Target, a PepSY domain-containing protein from Chloroflexota: MSPSETASQAAQAELARRLNVSAEQIQVVSIESVEWPDASLGCPQPGQMYIQVITPGYKVTLSAAGQRYEVHTDLKGRAVMCR

Starting binder, a nanobody (VHH): QVQLVESGGGPVEAGGSLRLSCAASGRPNLILVLAWFRQAPGKEREFLSVLNDLYNSISIADSVKGRFTMSRDPAKITVYLQMNGLKPEDTAVYYCAASKIYRVDGESLVEQYKDWGQGTQVTVSS

Predicted starting complex, target first:
């Protein structure tokens, strides 16, 4: 599986868990290759320290039930939402 | 930054075949969509084919389906356009194009692609 395919599946799985829906109810709107400035994947949490290493990944925009969501990933399937 | 270099163009007689190559360098791991376009004299750039890394899929424009096929080097840094049954109307500059952004239903649009090669001339004589 390519890194982008892995990231897309991880992003959909993360959103599915958040919304308590199946992944089949989620559609990909867009994917952008991104170099995150650190391991927070662009979603730093207050009080957390992150190694300052450029982390390749993706910004995945998904839709479910007519609403859009953004999920940030690395190349290996780690997926986070900033909210 | 991605650099794209096309090669393999040239003169060919009608009915003949050519294989074009597009070599990607710089940071090719950022590419999600890689496409072939052509531009005939006095015309706008025409979409021919696209490789989509997200779905591991290739799509071919209806106008050339059955004559042109696209493929990828196993190392995924070079893509090819195999052109068979060439006609004088296939005379054009052929371009490779790439994007780091995939948008649904945008693959055939010139505006989707930020990185373009310089092109390779294909000239089909009658």
């Amino acid at each position: 599986m390519s890194p982008s395919e892995t990231a897309s599946q991880a992003a959909q799985a993360e959103l599915a868990r958040r919304l308590n829906v199946s992944a089949e109810q989620i559609q990909v709107v867009s994917i952008e290759s991104v170099e995150w400035p650190d391991a927070s994947l662009g979603c730093p949490q207050p009080g957390q320290m992150y190694i300052q290493v450029i982390t390749p990944g993706y910004k995945v925009t998904l839709s479910a039930a007519g609403q859009r969501y953004e999920v940030h990933t690395d190349l290996k399937g780690r997926a986070v939402m900033c909210r | 930054q991605v650099q794209l270099v096309e090669s393999g163009g040239g003169p060919v007689e009608a009915g003949g075949s050519l294989r074009l190559s597009c070599a990607a360098s710089g940071r090719p791991n950022l590419i999600l969509v890689l496409a072939w376009f052509r531009q005939a004299p006095g015309k706008e750039r025409e979409f021919l084919s696209v490789l989509n890394d997200l779905y591991n899929s290739i799509s071919i424009a209806d106008s050339v389906k059955g004559r042109f096929t696209m493929s990828r080097d196993p190392a995924k840094i070079t893509v090819y356009l195999q052109m068979n049954g060439l006609k004088p109307e296939d005379t054009a500059v052929y371009y490779c194009a790439a994007s780091k952004i995939y948008r649904v239903d945008g693959e055939s649009l010139v505006e989707q692609y930020k990185d373009w090669g310089q092109g390779t001339q294909v000239t089909v004589s009658s």

The site comprised a target strand running from V28 to E35, nearby P56, Y58 and L75, and an N-terminal stretch around S4. Binder CDR3 residues K100, Y102 and V104 made backbone hydrogen bonds to target S33, I31 and V29, while binder I101 lay against target E32. In CDR1, R27 formed a salt bridge with target E35, L30 met target S33, and L32 covered target I31 and E32. In CDR2, D53 and L54 reached target S4.

Every structure and binding outcome here was a computed prediction, not a measurement. Numbering is sequential along each chain rather than by an antibody scheme. Edits always refer to the binder, and each mutant was built on and compared with the best design so far, the incumbent.

## Mutant 1

The predicted outcome of L32M/L54R/R103L was a large loss of binding. The mutant could not be placed reliably on the target. Both replaced leucines had rested on target I31, whereas binder R103 had only grazed the strand, so disturbing that nonpolar contact was a plausible cause.

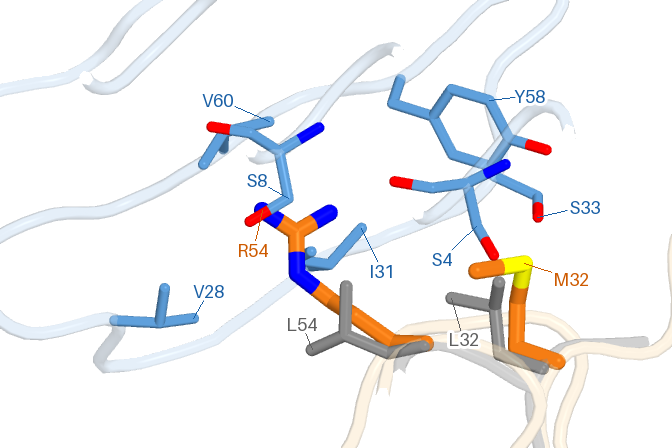
L54R and L32M laid onto the earlier design's pose near target S4, I31 and Y58, with old side chains gray, new ones orange and target residues blue. In every panel, a dashed line is a polar contact in that particular model; the text counts only contacts that most of the models share.

## Mutant 2

For N29Y/L54P, the predicted result was a gain. In CDR1, N29 had made no lasting contact, but tyrosine hydrogen-bonded to target E35 and lay against target P56. Proline kept the leucine's contacts with target S4 and I31 and may have stiffened CDR2. Binder Y102 also settled against target I31. This mutant became the incumbent.

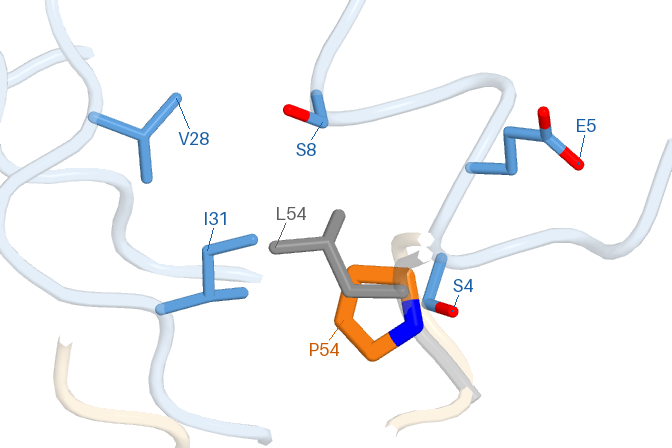
L54P beside target S4, E5 and I31.

## Mutant 3

In this binder, K100G/I101V reduced predicted binding. Glycine kept the backbone pairing with target S33 and added a hydrogen bond, and valine still met target E32. Binder Y29 gained contacts with target Y58 and L75, while binder L30 lost its packing against target S33. These exchanges did not clearly explain the loss.

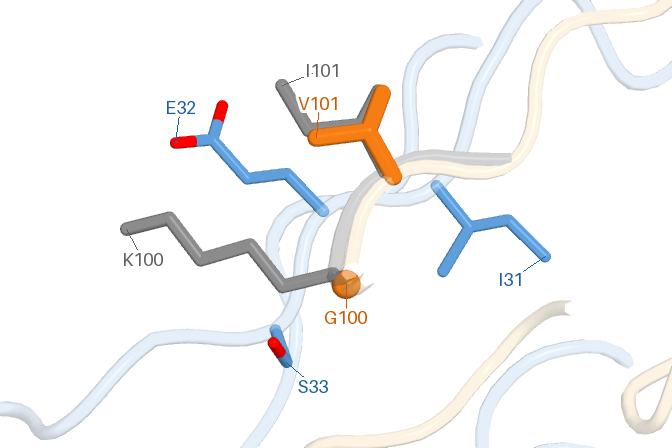
K100G and I101V beside target I31, E32 and S33.

## Mutant 4

L32M/Y102V was predicted to impair binding severely. Leucine had touched target I31, E32 and Y58; methionine traded E32 for S33, and binder L30 lost its hold on that serine. Valine retained the tyrosine's contacts with target I31. A shifted CDR1 or the missing aromatic ring could have been responsible.

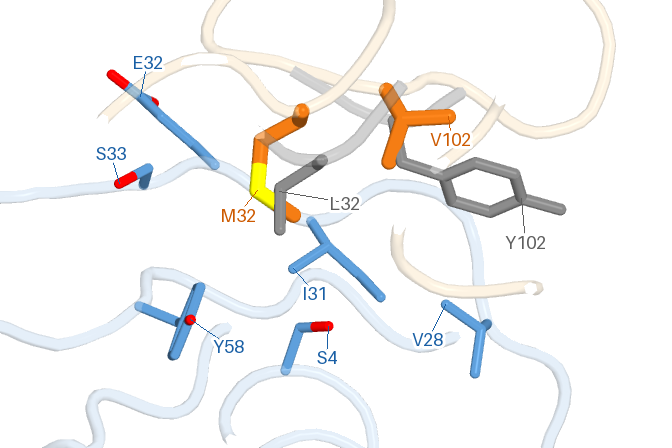
L32M and Y102V among target I31, E32, S33 and Y58.

## Mutant 5

Given Y29F/Y102T, predicted binding dropped. Lacking the hydroxyl, binder F29 lost the hydrogen bond to target E35 and only brushed target P56. Threonine preserved both the backbone bond and the side-chain contact with target I31, so the visible damage lay at position 29, although either edit could have contributed.

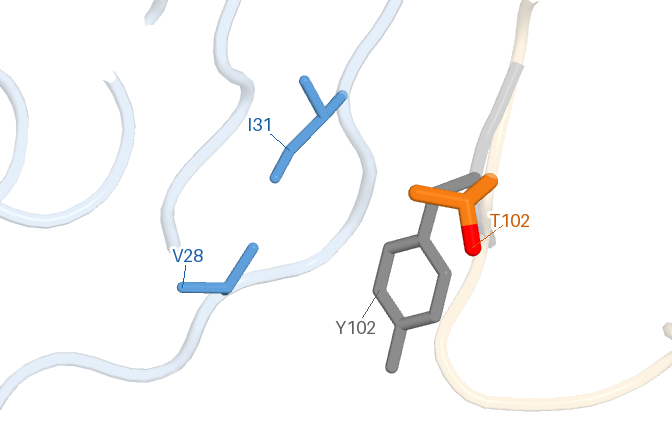
Y102T beside target V28 and I31.

## Mutant 6

P54G/Y55T was a large predicted loss. Glycine gave up proline's packing against target S4 and I31, and threonine lost tyrosine's faint contact with target V28. Binder G54 and D53 made new backbone hydrogen bonds near the target's N-terminus, but these apparently could not replace the nonpolar contact.

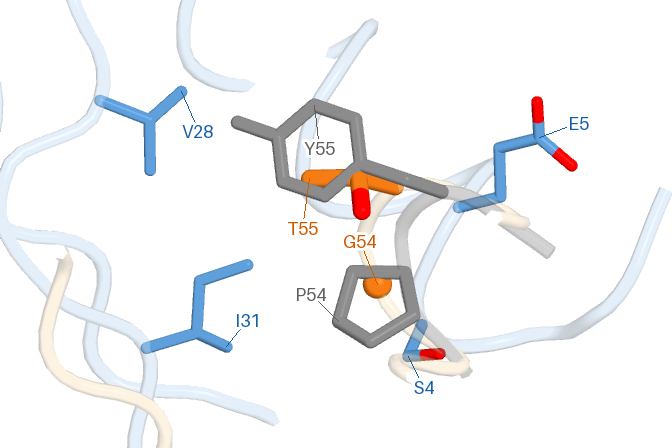
P54G and Y55T near target S4, V28 and I31.

## Mutant 7

The computed outcome of P54A/I101F was a large loss of binding. Alanine scarcely reached target S4 and I31, while phenylalanine kept target E32 and added target S30. Like the preceding mutant, this one suggested that position 54 needed enough bulk to meet I31, though the new ring may also have fitted poorly.

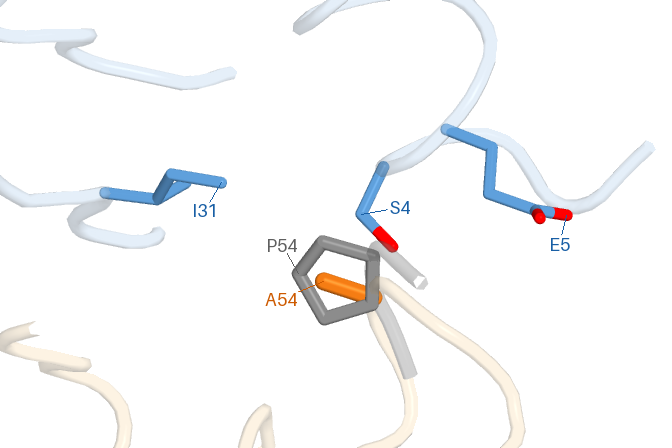
P54A beside target S4, E5 and I31.

## Mutant 8

For L30P/Y102R, the prediction against the incumbent was a large loss. No dependable complex emerged. Proline, which has no amide hydrogen, may have disrupted the backbone bond between binder L30 and target S33. Arginine brought a charge to a position that had faced nonpolar target I31.

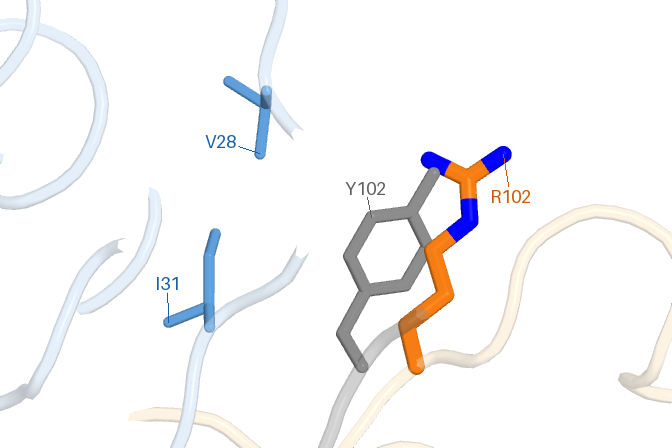
Y102R laid onto the earlier design's pose beside target V28 and I31.

## Mutant 9

In this binder, L32Q/I101S sharply reduced predicted binding. Glutamine hydrogen-bonded to target S4 and S33 and kept target Y58, but abandoned target I31 and E32. Serine still touched E32, while binder D53 lost its bond to target S4. New polar contacts again seemed a poor exchange for covering I31.

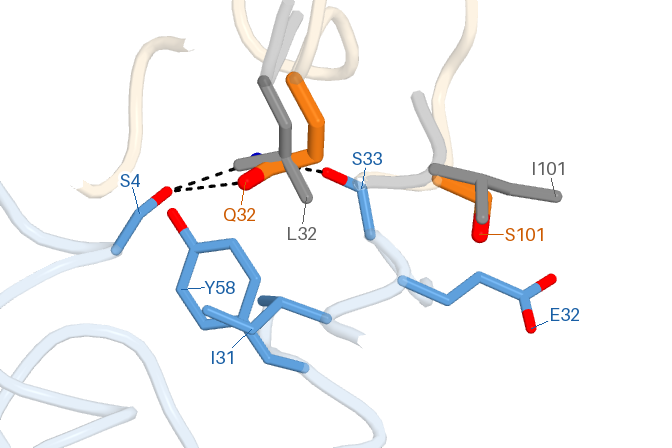
L32Q and I101S among target S4, I31, E32, S33 and Y58.

## Mutant 10

L32D/D53Y/I101G was predicted to impair binding greatly. The binder's placement became uncertain. Aspartate put a negative charge where leucine had met target I31 and acidic E32, tyrosine removed the carboxylate that had bonded to target S2 and S4, and glycine removed a side chain from against E32. Any of these could have mattered.

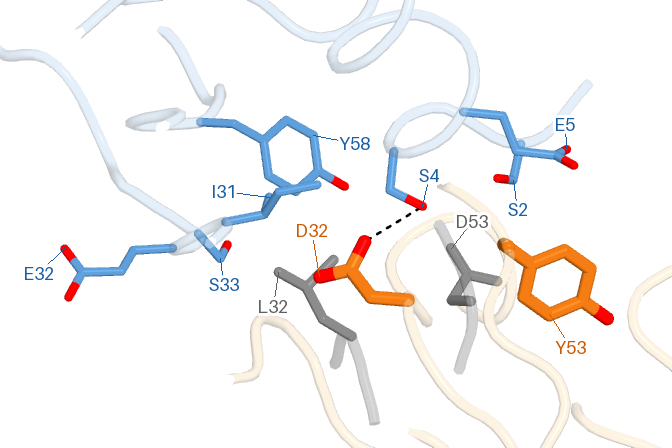
L32D and D53Y near target S2, S4, I31 and E32.

## Mutant 11

With Y29L/Y102D, predicted binding fell steeply. Leucine maintained neither of tyrosine's contacts with target E35 and P56. Aspartate kept the backbone bond to target I31 but no longer lay against its side chain, suggesting that backbone pairing alone was insufficient.

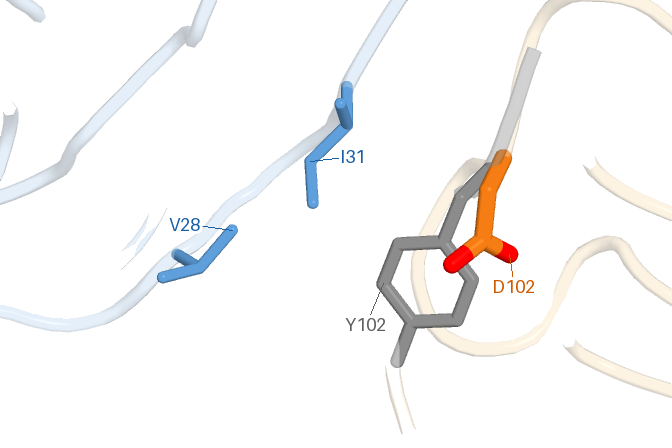
Y102D beside target V28 and I31.

## Mutant 12

L32F/R103V/V104L was a large loss for predicted binding. No trustworthy arrangement was found. Phenylalanine may have been too bulky for the leucine's space among target I31, E32 and Y58. The CDR3 edits could also have disturbed the backbone bond from position 104 to target V29.

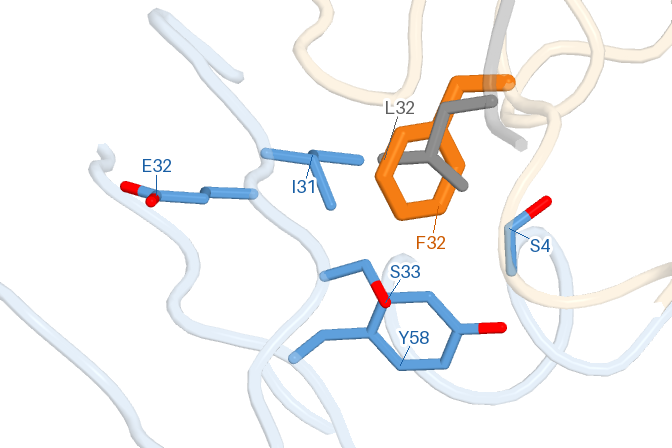
L32F among target I31, E32, S33 and Y58.

## Mutant 13

The predicted outcome of K100G/V104E was a loss of binding. Glutamate lost valine's backbone bond to target V29, and its charge probably suited this nonpolar stretch poorly. Glycine was accompanied by the same rearrangement as in mutant 3, including the loss of binder L30's packing against target S33.

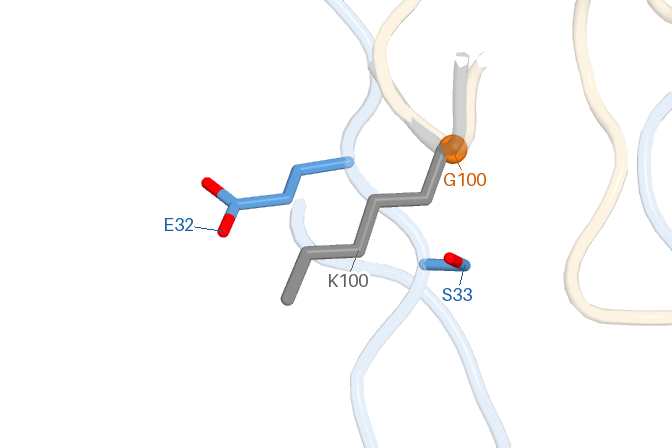
K100G beside target E32 and S33.

## Mutant 14

For L34M/I101V, the computed result was a gain. Position 34 in CDR1 stayed clear of the target, and valine met target E32 as isoleucine had, so the contacts offered no explanation. Because I101V was tolerated here, K100G became the likelier liability in mutant 3. Both edits entered the new incumbent.

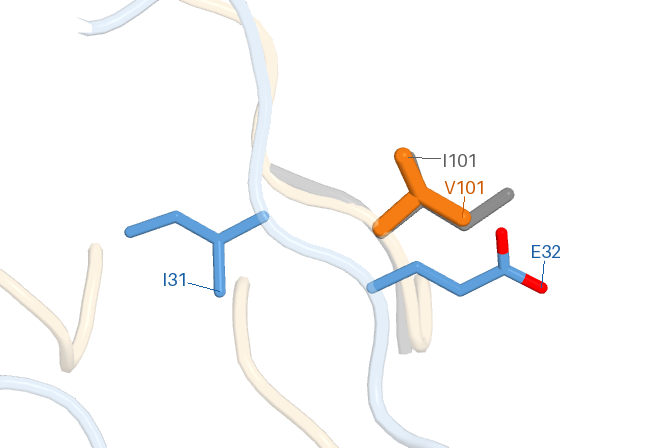
I101V beside target I31 and E32.

## Mutant 15

In this binder, Y29R/Y55I did not appreciably alter predicted binding. Arginine replaced the hydrogen bond to target E35 with a salt bridge and lay against target P56, while isoleucine lost tyrosine's light touch on target S8 and V28. Binder N56 and Y102 picked up target E5 and V28, respectively. Arginine seemed a workable substitute, but the incumbent stayed.

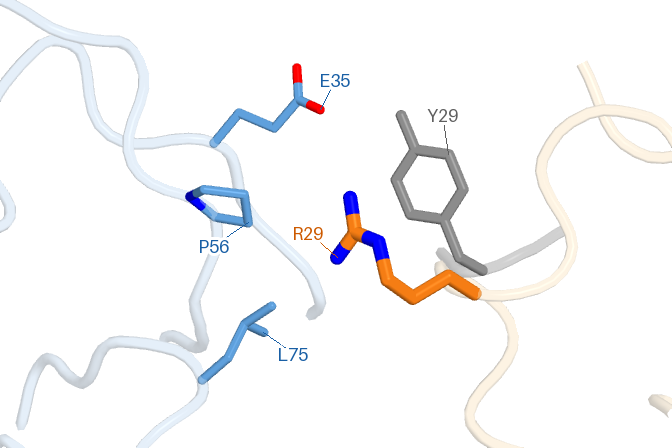
Y29R near target E35, P56 and L75.

## Mutant 16

L30S/Y55F/Y102W was predicted to improve binding. Tryptophan kept the backbone bond to target I31 and spread across target V28 through I31, while phenylalanine turned a glancing contact with V28 into a firm one. Serine surrendered leucine's hold on target S33 and E35. Binder Y29 exchanged its bond to target E35 for a backbone bond to target Y58 and contacts with target P3 and P56. Broader aromatic coverage plausibly outweighed the losses, and all three edits were carried forward.

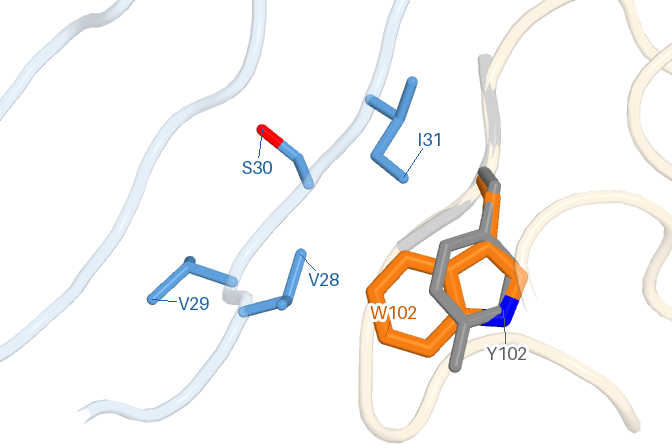
Y102W beside target V28, V29, S30 and I31.

## Mutant 17

Given S30Q/V104L, predicted binding stayed level. Glutamine, like serine, only skimmed the target. Leucine preserved valine's backbone bond and packing with target V29 and also reached target Q27. This tolerance made V104L a less likely cause of the loss in mutant 12. The incumbent was retained.

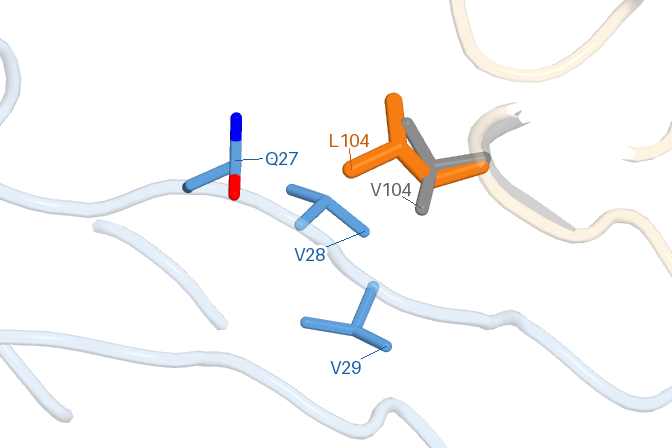
V104L beside target Q27, V28 and V29.

## Mutant 18

L32K/K100L was a large predicted loss. The complex could not be modelled reliably. Despite the nearby acidic target E32, lysine may have been hard to bury against target I31 and Y58. Leucine at position 100 also removed a positive charge beside the backbone pairing with target S33.

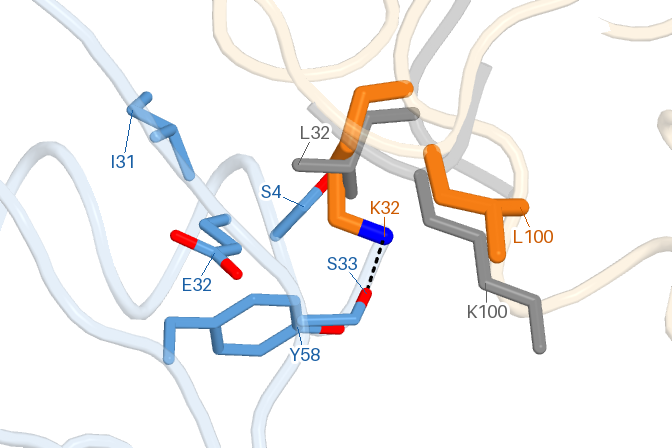
L32K and K100L among target I31, E32, S33 and Y58.

## The final design

Mutant 16 was the best overall, with a confidently modelled interface and far better predicted binding than the start. It carried N29Y/L30S/L34M/L54P/Y55F/I101V/Y102W.

Final sequence: QVQLVESGGGPVEAGGSLRLSCAASGRPYSILVMAWFRQAPGKEREFLSVLNDPFNSISIADSVKGRFTMSRDPAKITVYLQMNGLKPEDTAVYYCAASKVWRVDGESLVEQYKDWGQGTQVTVSS

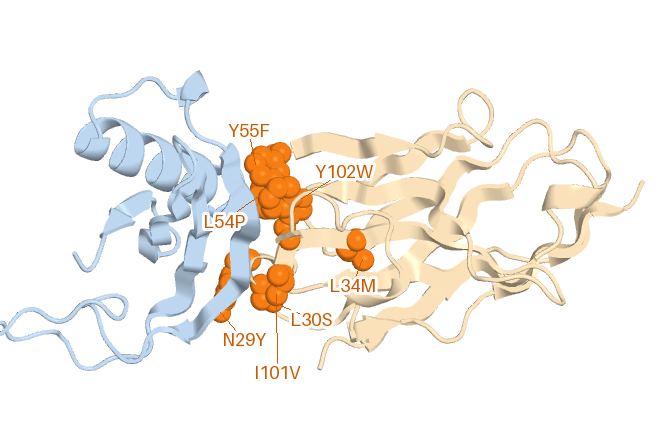
The final complex, with the target pale blue, the binder pale orange and side chains that differ from the start as orange spheres.

## What the target wanted

The predictions favored a CDR3 that paired its backbone at positions 100, 102 and 104 with target S33, I31 and V29, with nonpolar side chains covering the strand. The preferred binder residues were lysine at 100, valine or isoleucine at 101, a large aromatic at 102, and valine or leucine at 104.

Around target I31, they favored binder L32 and P54, flanked by D53 bonding to target S2 and S4 and by F55 against target V28. Every mutant that replaced L32 fared far worse. Binder position 29 suited tyrosine or arginine, both long enough to reach target P56 and able to hydrogen-bond, while position 30 tolerated serine or glutamine.

Since edits always came in groups, individual preferences remained inferences. Taken together, the predictions argued against replacing L32, shrinking P54, introducing glycine at 100, and placing small side chains at 102 or charged ones at 102 or 104.